A nanobody against an immunity protein 30 domain from Bacillales

The target is an immunity protein 30 domain-containing protein from Bacillales, possibly represented here by a single domain. The binder is a 124-residue nanobody, and its site is a patch of loops and neighboring helices.

Target sequence: MDLSDMLNSIQLSQNSNAVMELVRLNEKTKEWGLILTPDDAKTLVVSRNKVLRDHARVELSIGVLKELIEVFSTSPYMDQEHYVDTLNELQEIFYYLRNETEDKFSDAKLIQLMNEFYNGSCAGSIELLRSKMEELAENFRRNIALPNSLFKGDD

Starting nanobody: QVQLQESGGGLVQAGDSLRLSCAASGRTFDIFFMGWFRQAPGKEREFVAGIKVRQTITHYADFVKGRFTISRDNVKNTVYLQMNSLKPEDTAVYYCAANERFLLGGRLEVTVYWGQGTQVTVSS

The predicted pose of the binder on its target:
């Protein structure tokens, strides 16, 4: 009877189309040595639906997951052996960050910020990235200066 | 556990070439990435070039613009940075880095090993 449960049921009915969309990204990501099997893509969609439910969100598009794949696939630290596990962790970190910053920043800006830390000071560590995003969320709550990349395109 | 030995730095003139080497020794089996970073005076350390060792896929910072080439000798666990058309702006200490993945308490962790750095100075 929960609204979240009803809306997640709608998202589950769309899973087969989402799997196809993700597998099509292989045309772009294979250049970087990264391939999703259909089972990999299904795992990502299931994890997405769980993360959305856990954060009381409804999204009909898999656009966030697609953008995470597109942005992070060019990272020197993304490898095939841990590709799906890393993408699952990135989904959880993204929705945490989006909620803690109260939807003030676009999805693209948040994903770009995550990627900059992931490739930079985090050096490919998901655990350090999570800690950095928690720090950013705390700075947001205190109105302390945030990274310039959230307000500019580039430096 | 992993030691990185850098060589090949020096003083050169603008337009010259240099070849940097970095040999990894010790427990290198779980290294998945090797690469080069640089730090100029008054600037933060920045990525230059790297290679995913298993797939032999190379990555370059935008400022490289085809002037530098990274390569790897799989047998020796050694990476090379061929630097051509050097500019005074390339003056920096160049650091080799290697990233290792391992499980600690069931979580995937990453350790970064750094070399001591090699000075590259490009005079005009």
């Amino acid at each position: 009877m929960d609204l979240s449960d009803m809306l997640n049921s709608i998202q589950l009915s769309q899973n087969s189309n989402a799997v196809m969309e993700l597998v099509r990204l292989n045309e772009k990501t294979k250049e970087w040595g990264l391939i999703l099997t259909p089972d990999d893509a299904k795992t990502l969609v299931v994890s997405r639906n769980k993360v959305l439910r856990d954060h009381a969100r409804v999204e009909l598009s898999i656009g966030v997951l697609k953008e995470l794949i597109e942005v992070f696939s060019t990272s020197p630290y993304m490898d095939q052996e841990h590709y799906v596990d890393t993408l699952n962790e990135l989904q959880e970190i993204f929705y945490y960050l989006r909620n803690e910053t109260e939807d003030k920043f676009s999805d693209a800006k948040l994903i770009q910020l995550m990627n900059e830390f992931y490739n930079g000071s985090c050096a490919g560590s998901i655990e350090l990235l999570r800690s950095k995003m928690e720090e950013l969320a705390e700075n947001f709550r205190r109105n302390i200066a945030l990274p310039n990349s959230l307000f500019k395109g580039d430096d | 556990q992993v030691q990185l030995q850098e060589s090949g730095g020096g003083l050169v003139q603008a337009g010259d070439s240099l070849r940097l080497s970095c040999a990894a020794s010790g427990r290198t089996f779980d290294i998945f990435f090797m690469g080069w970073f640089r730090q100029a005076p008054g600037k933060e350390r920045e990525f230059v070039a790297g290679i995913k060792v298993r797939q032999t896929i190379t990555h370059y910072a935008d400022f490289v613009k085809g002037r530098f080439t990274i390569s790897r000798d799989n047998v020796k666990n050694t990476v090379y940075l061929q630097m051509n058309s050097l500019k005074p702006e390339d003056t920096a200490v160049y650091y080799c880095a290697a990233n290792e993945r391992f499980l600690l308490g069931g979580r995937l962790e990453v350790t970064v090993y750094w070399g001591q750095g090699t000075q590259v100075t490009v005079s005009s």

Numbering runs sequentially along each chain, not by an antibody scheme. The site includes the target's loop segments E31 to G33, T74 to H82 and A123 to S125. At the start, the nanobody's CDR1 lies against P76 and Y77 of the target, CDR2 against W32 and T74 to M78, and CDR3 reaches from Y77 across to S125.

All structures and effects on binding here are computational predictions, not measurements. Each mutant makes one change to the parent, the best nanobody so far, and is compared with it.

1. After L104I, the nanobody likely binds more loosely. This CDR3 position makes no lasting contact with the target as either leucine or isoleucine, so the contacts do not explain the loss. Isoleucine branches closer to the backbone, which might alter the loop's shape. The parent keeps L104.

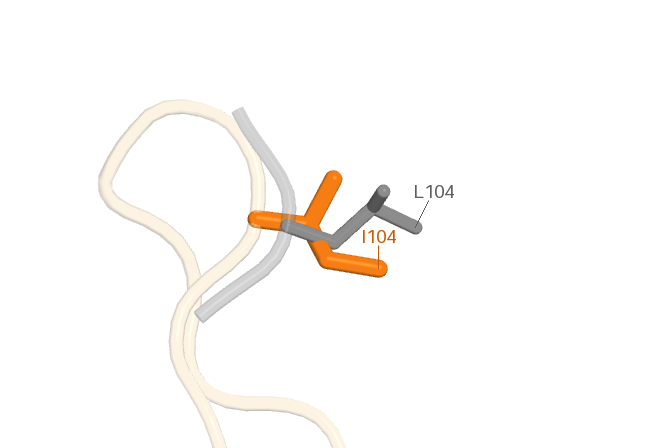
L104I, with the old binder laid onto the new pose and no target residue near enough to draw; in close-ups the old side chain is gray, the new one orange and target residues blue. Dashes in these pictures mark polar contacts in a single prediction; a bond that most other predictions lack is treated as absent in the text.

2. V110N seems, in the prediction, to help binding greatly. Valine at this CDR3 position rests against the target's S125. Asparagine does too, and also hydrogen-bonds to the backbone of A123. Elsewhere, the nanobody's R101 gains hydrogen bonds to the target's Y118 and G124 backbone, and its F32 now meets the target's D79. A polar side chain plausibly suits a loop with exposed backbone groups. This mutant becomes the parent.

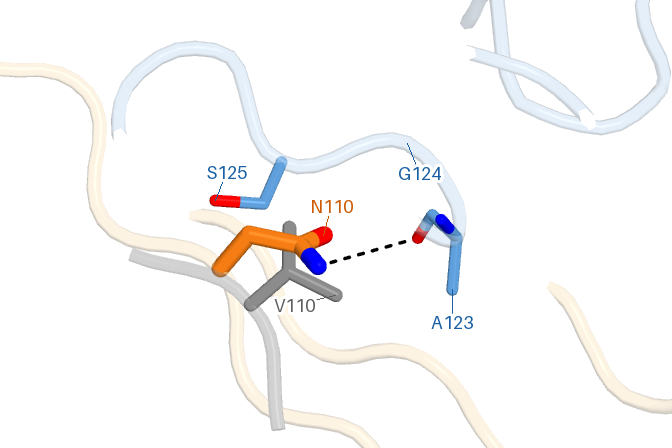
V110N beside the target's A123, G124 and S125.

3. Against the parent, R101I is predicted to be weaker. This CDR3 arginine forms a salt bridge with the target's D79, lies against H82, and hydrogen-bonds to Y118 and the backbones of Y77 and G124. Isoleucine touches D79 and H82 but can make none of the polar links. The nanobody's R54 takes over the pairing with D79 and its N110 bonds to G124, which may soften the loss. R101 stays.

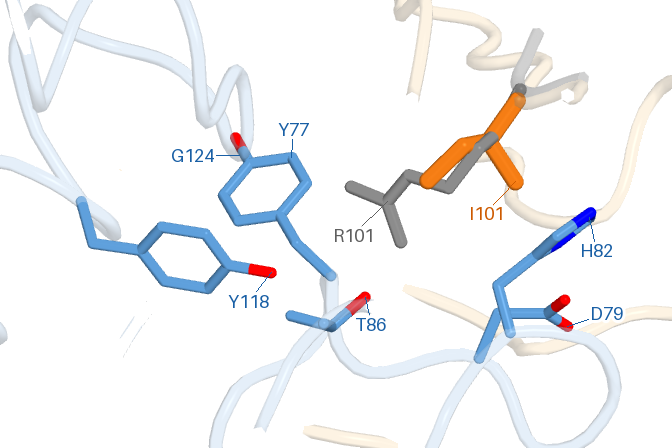
R101I with the target's Y77, D79, H82, T86, Y118 and G124.

4. Predicted binding with R101K worsens sharply. Lysine keeps the charge and the contacts with the target's Y77, D79, H82 and Y118, but loses the bond to the G124 backbone. Arginine's broad guanidinium group may bridge the two target loops in a way a single amine cannot. The contacts do not explain why lysine costs more than isoleucine. R101 is kept.

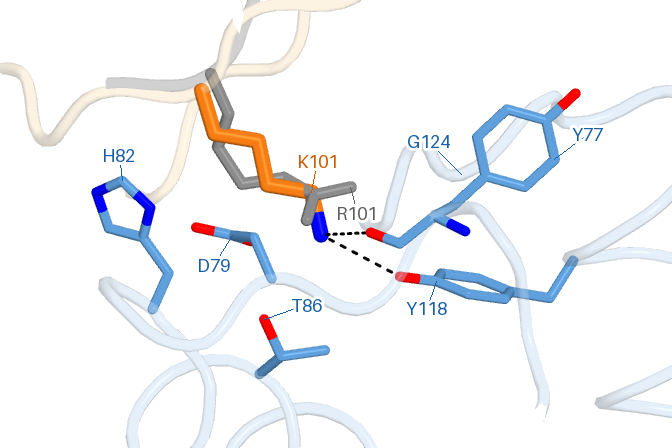
R101K with the target's Y77, D79, H82, T86, Y118 and G124.

5. The takeaway for F33L is that modelled binding improves. Both side chains at this CDR1 position sit against the target's P76 and Y77. With leucine, the nanobody's framework residue F47 also reaches P76, while hydrogen bonds from its N99 to the target's A123 and its R101 to Y118 disappear. The smaller hydrophobe may let the surfaces settle together better. This mutant is the new parent.

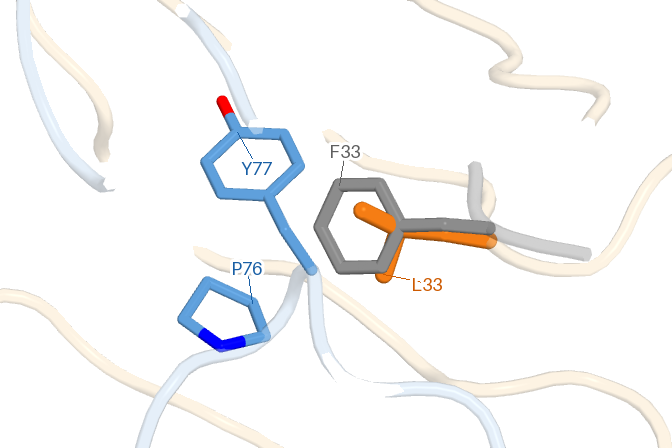
F33L against the target's P76 and Y77.

6. N110T leaves predicted target engagement comparable to the parent's. In the current parent, this asparagine's only steady contact is with the target's S125, and threonine preserves it. Both are small and polar, so the amide itself appears dispensable. With nothing gained, N110 stays.

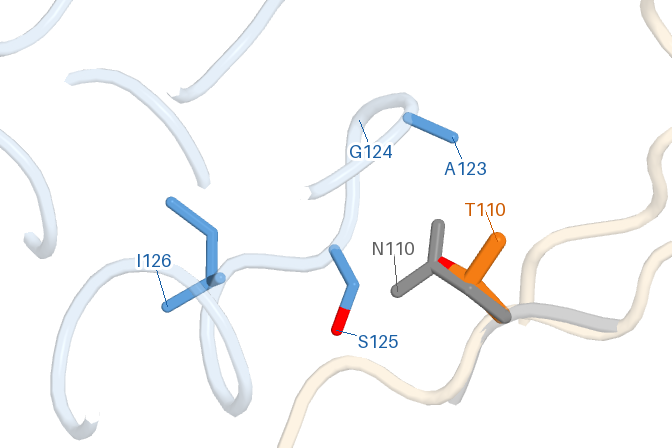
N110T beside the target's A123, G124, S125 and I126.

7. After E109Y, the nanobody likely binds as before. This CDR3 glutamate lies near the target's E127, an unfavorable pairing in principle. Tyrosine removes the like charge but only grazes E127. Perhaps water screens the repulsion, leaving little to recover. The parent keeps E109.

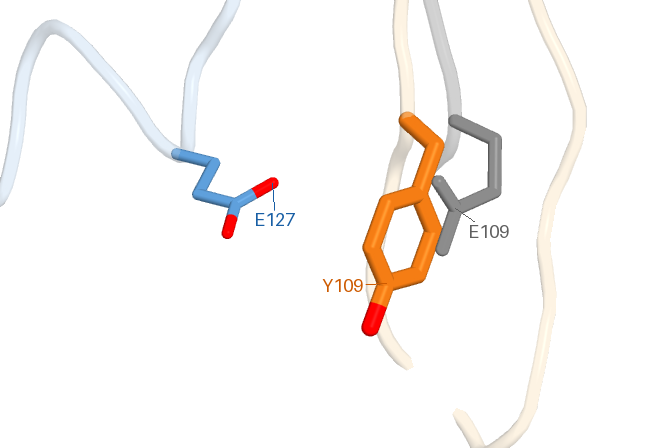
E109Y near the target's E127.

8. T58R seems not to matter for predicted binding. Threonine and arginine at this CDR2 position both make only glancing contact with the target's W32. The added length and charge find no partner, suggesting that the side chain faces mostly away from the interface. T58 stays.

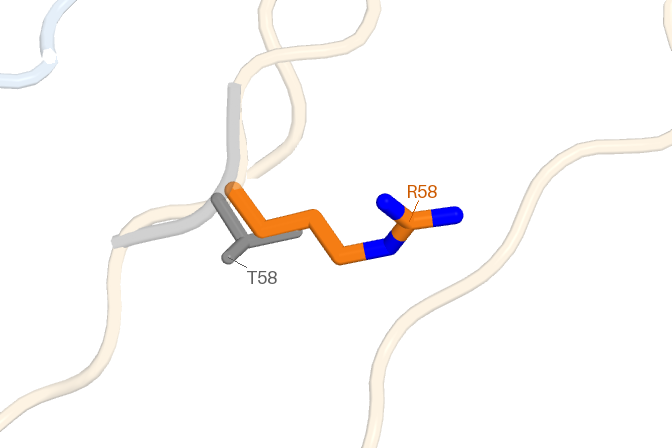
T58R, with no target residue close enough to be drawn.

9. Compared with the parent, K52G is predicted to be much weaker. This CDR2 lysine hydrogen-bonds to the backbones of the target's W32 and M78, linking separate loops. Glycine has no side chain to do so, and the mutant cannot be placed reliably on the target. Its new contacts are therefore unknown, but the lysine looks like an anchor and is retained.

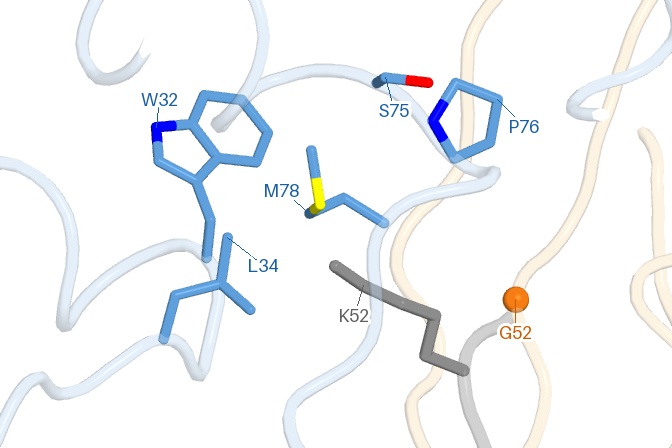
K52G with the target's W32, L34, S75, P76 and M78.

10. Modelled binding with F32H worsens greatly. This CDR1 phenylalanine lies against the target's Y77 and D79, whereas histidine holds only D79. The nanobody also loses contacts with the target's G33 and D85, and gains such as a salt bridge from its R107 to the target's E89 do not compensate. The smaller, more polar ring probably covers Y77 less well. F32 stays.

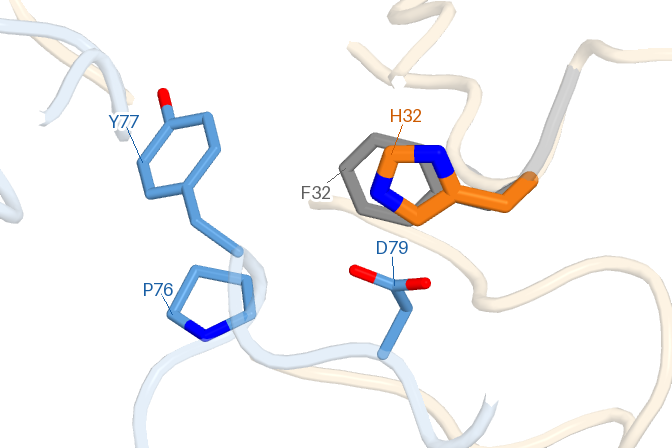
F32H with the target's P76, Y77 and D79.

11. For I57Y, the upshot is that predicted binding deteriorates sharply. This CDR2 isoleucine rests on the target's W32 and G33. Tyrosine touches both and extends to E31, but the nanobody's K52 loses its bond to the target's W32 backbone, and its Q55 leaves G33. The larger ring may displace its neighbors, so touching more of the target need not help. I57 is kept.

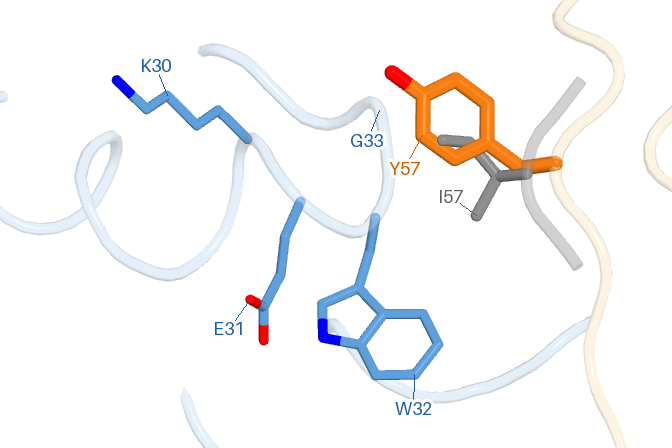
I57Y with the target's K30, E31, W32 and G33.

12. F32E leaves predicted engagement far below the parent's. The phenylalanine's contacts with the target's Y77 and D79 give way to a complex too uncertain to read. Glutamate removes the aromatic surface and would put a negative charge near the acidic D79, and either could be responsible. F32 remains.

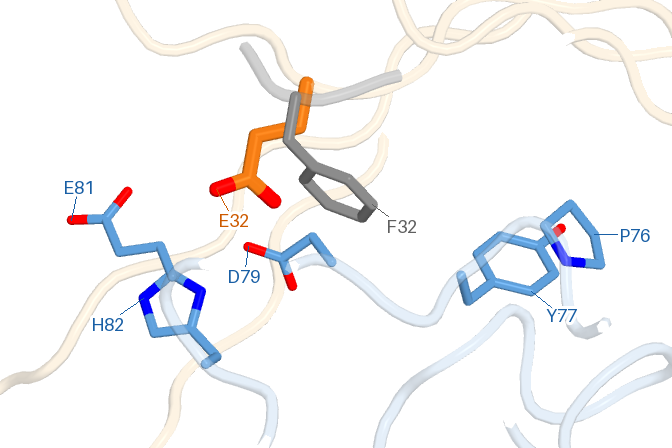
F32E with the target's P76, Y77, D79, E81 and H82.

13. After F102H, the nanobody likely binds about as tightly as its parent. Either ring at this CDR3 position merely brushes the target's H82, and a new contact between the nanobody's K52 and the target's P76 brings no evident benefit. The same swap that is costly at position 32 is tolerated here, presumably because this ring is peripheral. The parent keeps F102.

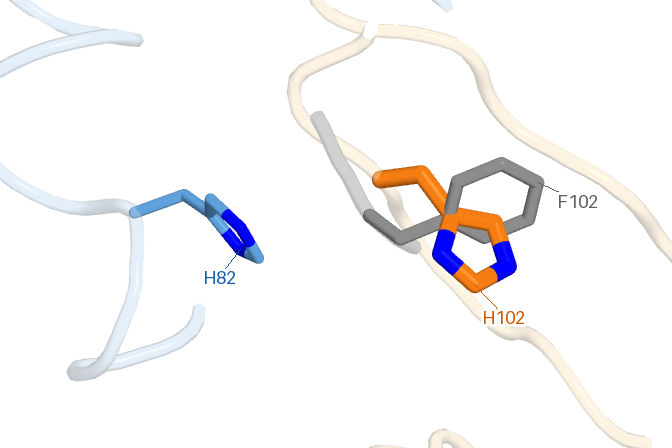
F102H near the target's H82.

14. H59T seems, in the model, to hurt binding badly. This CDR2 histidine lies against the target's W32 and P76 and hydrogen-bonds to the T74 backbone. Threonine retains only P76, and the nanobody's I57 slips off the target's G33. Although threonine is polar, it is probably too short to replace a ring that both packs and bonds. H59 stays.

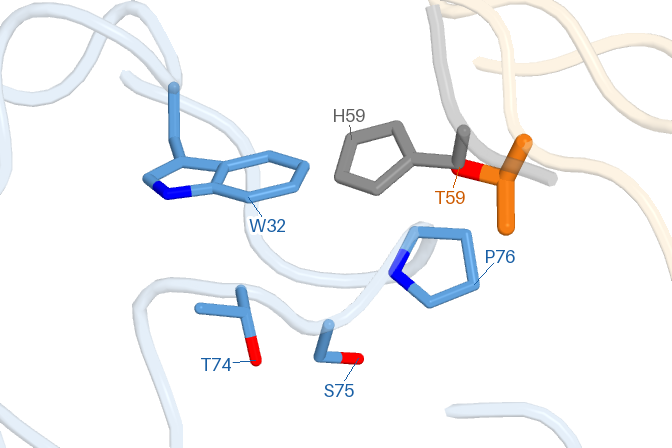
H59T with the target's W32, T74, S75 and P76.

15. Set against the parent, L33G is predicted to be far weaker. The leucine's contacts with the target's P76 and Y77 vanish, and the neighboring F32 of the nanobody comes away from Y77 and D79. New contacts elsewhere do not make up for this. Since leucine beats phenylalanine here but glycine falls well short, the position seems to need moderate hydrophobic bulk. Glycine may also loosen CDR1. L33 is retained.

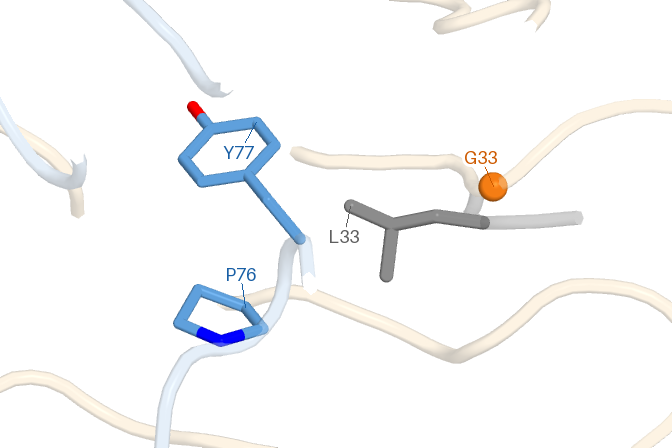
L33G with the target's P76 and Y77.

16. Expected binding with N110V, a return to the starting residue, worsens greatly. Asparagine rests on the target's S125, while valine only skims A123 to S125, and the nanobody's R101 loses its bond to the G124 backbone. Valine has nearly the shape of the tolerated threonine but lacks its hydroxyl, which points to polarity as the requirement. N110 stays.

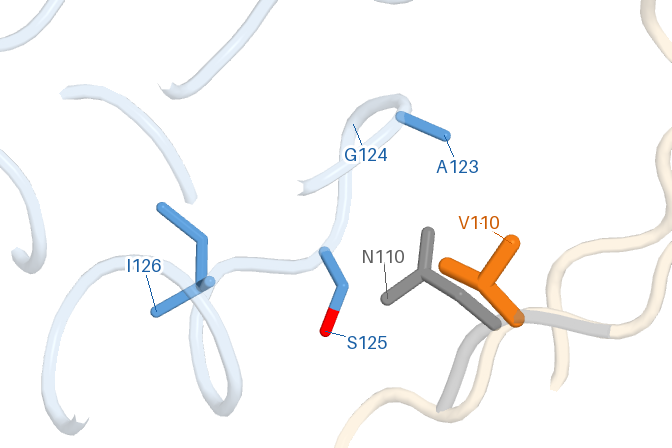
N110V beside the target's A123, G124, S125 and I126.

17. The verdict on F32W is that predicted binding deteriorates severely. Where phenylalanine fits against the target's Y77 and D79, the tryptophan mutant has no dependable placement, so its contacts cannot be judged. The larger ring may not fit. Together with the histidine result, this suggests that being aromatic is not enough here. F32 is kept.

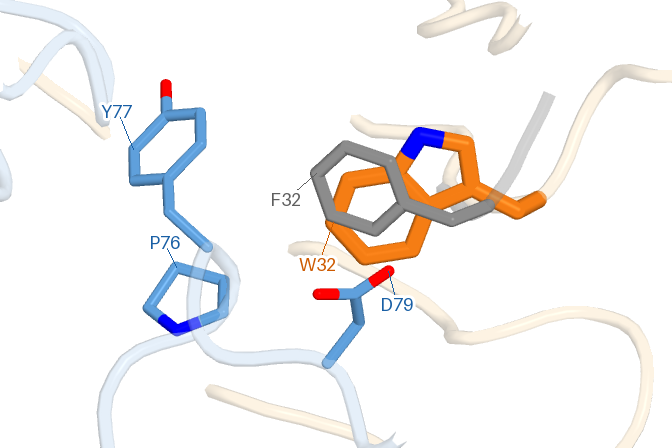
F32W with the target's P76, Y77 and D79.

18. N99F improves predicted engagement relative to the parent. By now, this CDR3 asparagine is only loosely in touch with the target's Y77 and A123. Phenylalanine settles against Y77, and the nanobody's N110 gains a hydrogen bond to the target's G124 backbone, though its Q55 leaves G33. The ring plausibly extends the hydrophobic cover that the nanobody's F32 and L33 give Y77. The change is carried forward.

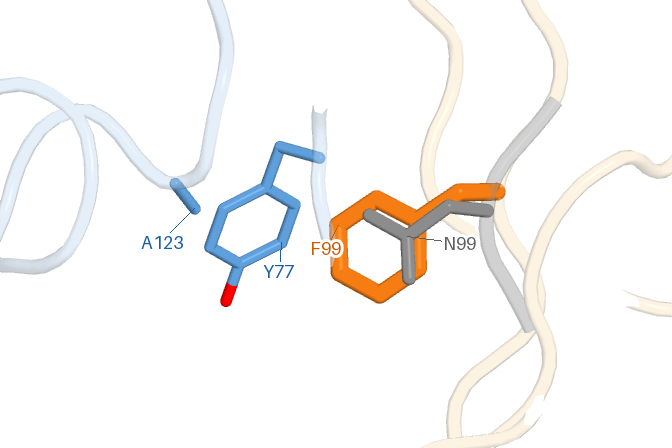
N99F with the target's Y77 and A123.

The best design combines V110N, F33L and N99F. Its interface is modelled with confidence, and it is predicted to bind far better than the starting nanobody.

Final nanobody: QVQLQESGGGLVQAGDSLRLSCAASGRTFDIFLMGWFRQAPGKEREFVAGIKVRQTITHYADFVKGRFTISRDNVKNTVYLQMNSLKPEDTAVYYCAAFERFLLGGRLENTVYWGQGTQVTVSS

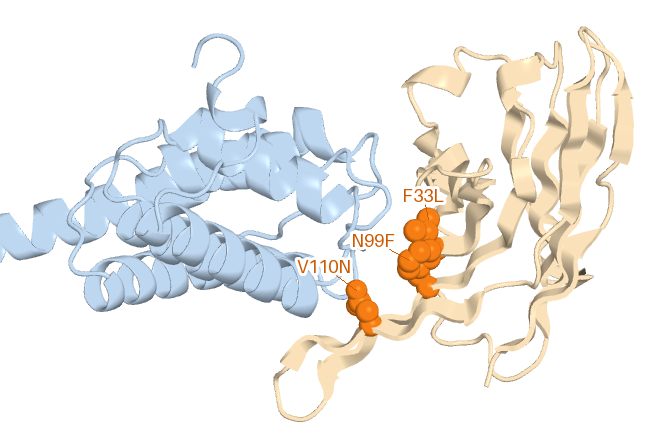
The whole final complex, with the target pale blue, the binder pale orange and the side chains that differ from the start as orange spheres.

The predictions favor a binder that surrounds the target's P76 and Y77 with well-sized hydrophobic side chains: phenylalanine at nanobody position 32, leucine at 33 and phenylalanine at 99. Position 32 is particular, with histidine, glutamate and tryptophan all predicted to weaken binding greatly, and position 33 should not be emptied.

Around that center, they favor side chains that reach the target's exposed backbone. The nanobody's K52 bonds to S75 and M78 in the final complex, and its H59 bonds to T74 while lying against W32 and P76. Its R101 links the target's Y77 and G124 and pairs with D79, a role neither lysine nor isoleucine fills as well. Beside the target's A123 to S125 loop, position 110 does best with a small polar residue, asparagine or threonine, rather than valine. Against the target's W32 and G33, position 57 prefers isoleucine to the bulkier tyrosine.

The changes tried at nanobody positions 58, 102 and 109 make little predicted difference, although the loss at 104 warns that a residue without contacts is not always free to vary. Above all, the predictions argue against shortening K52 or H59, replacing R101, or disturbing the hydrophobic fit around the target's Y77.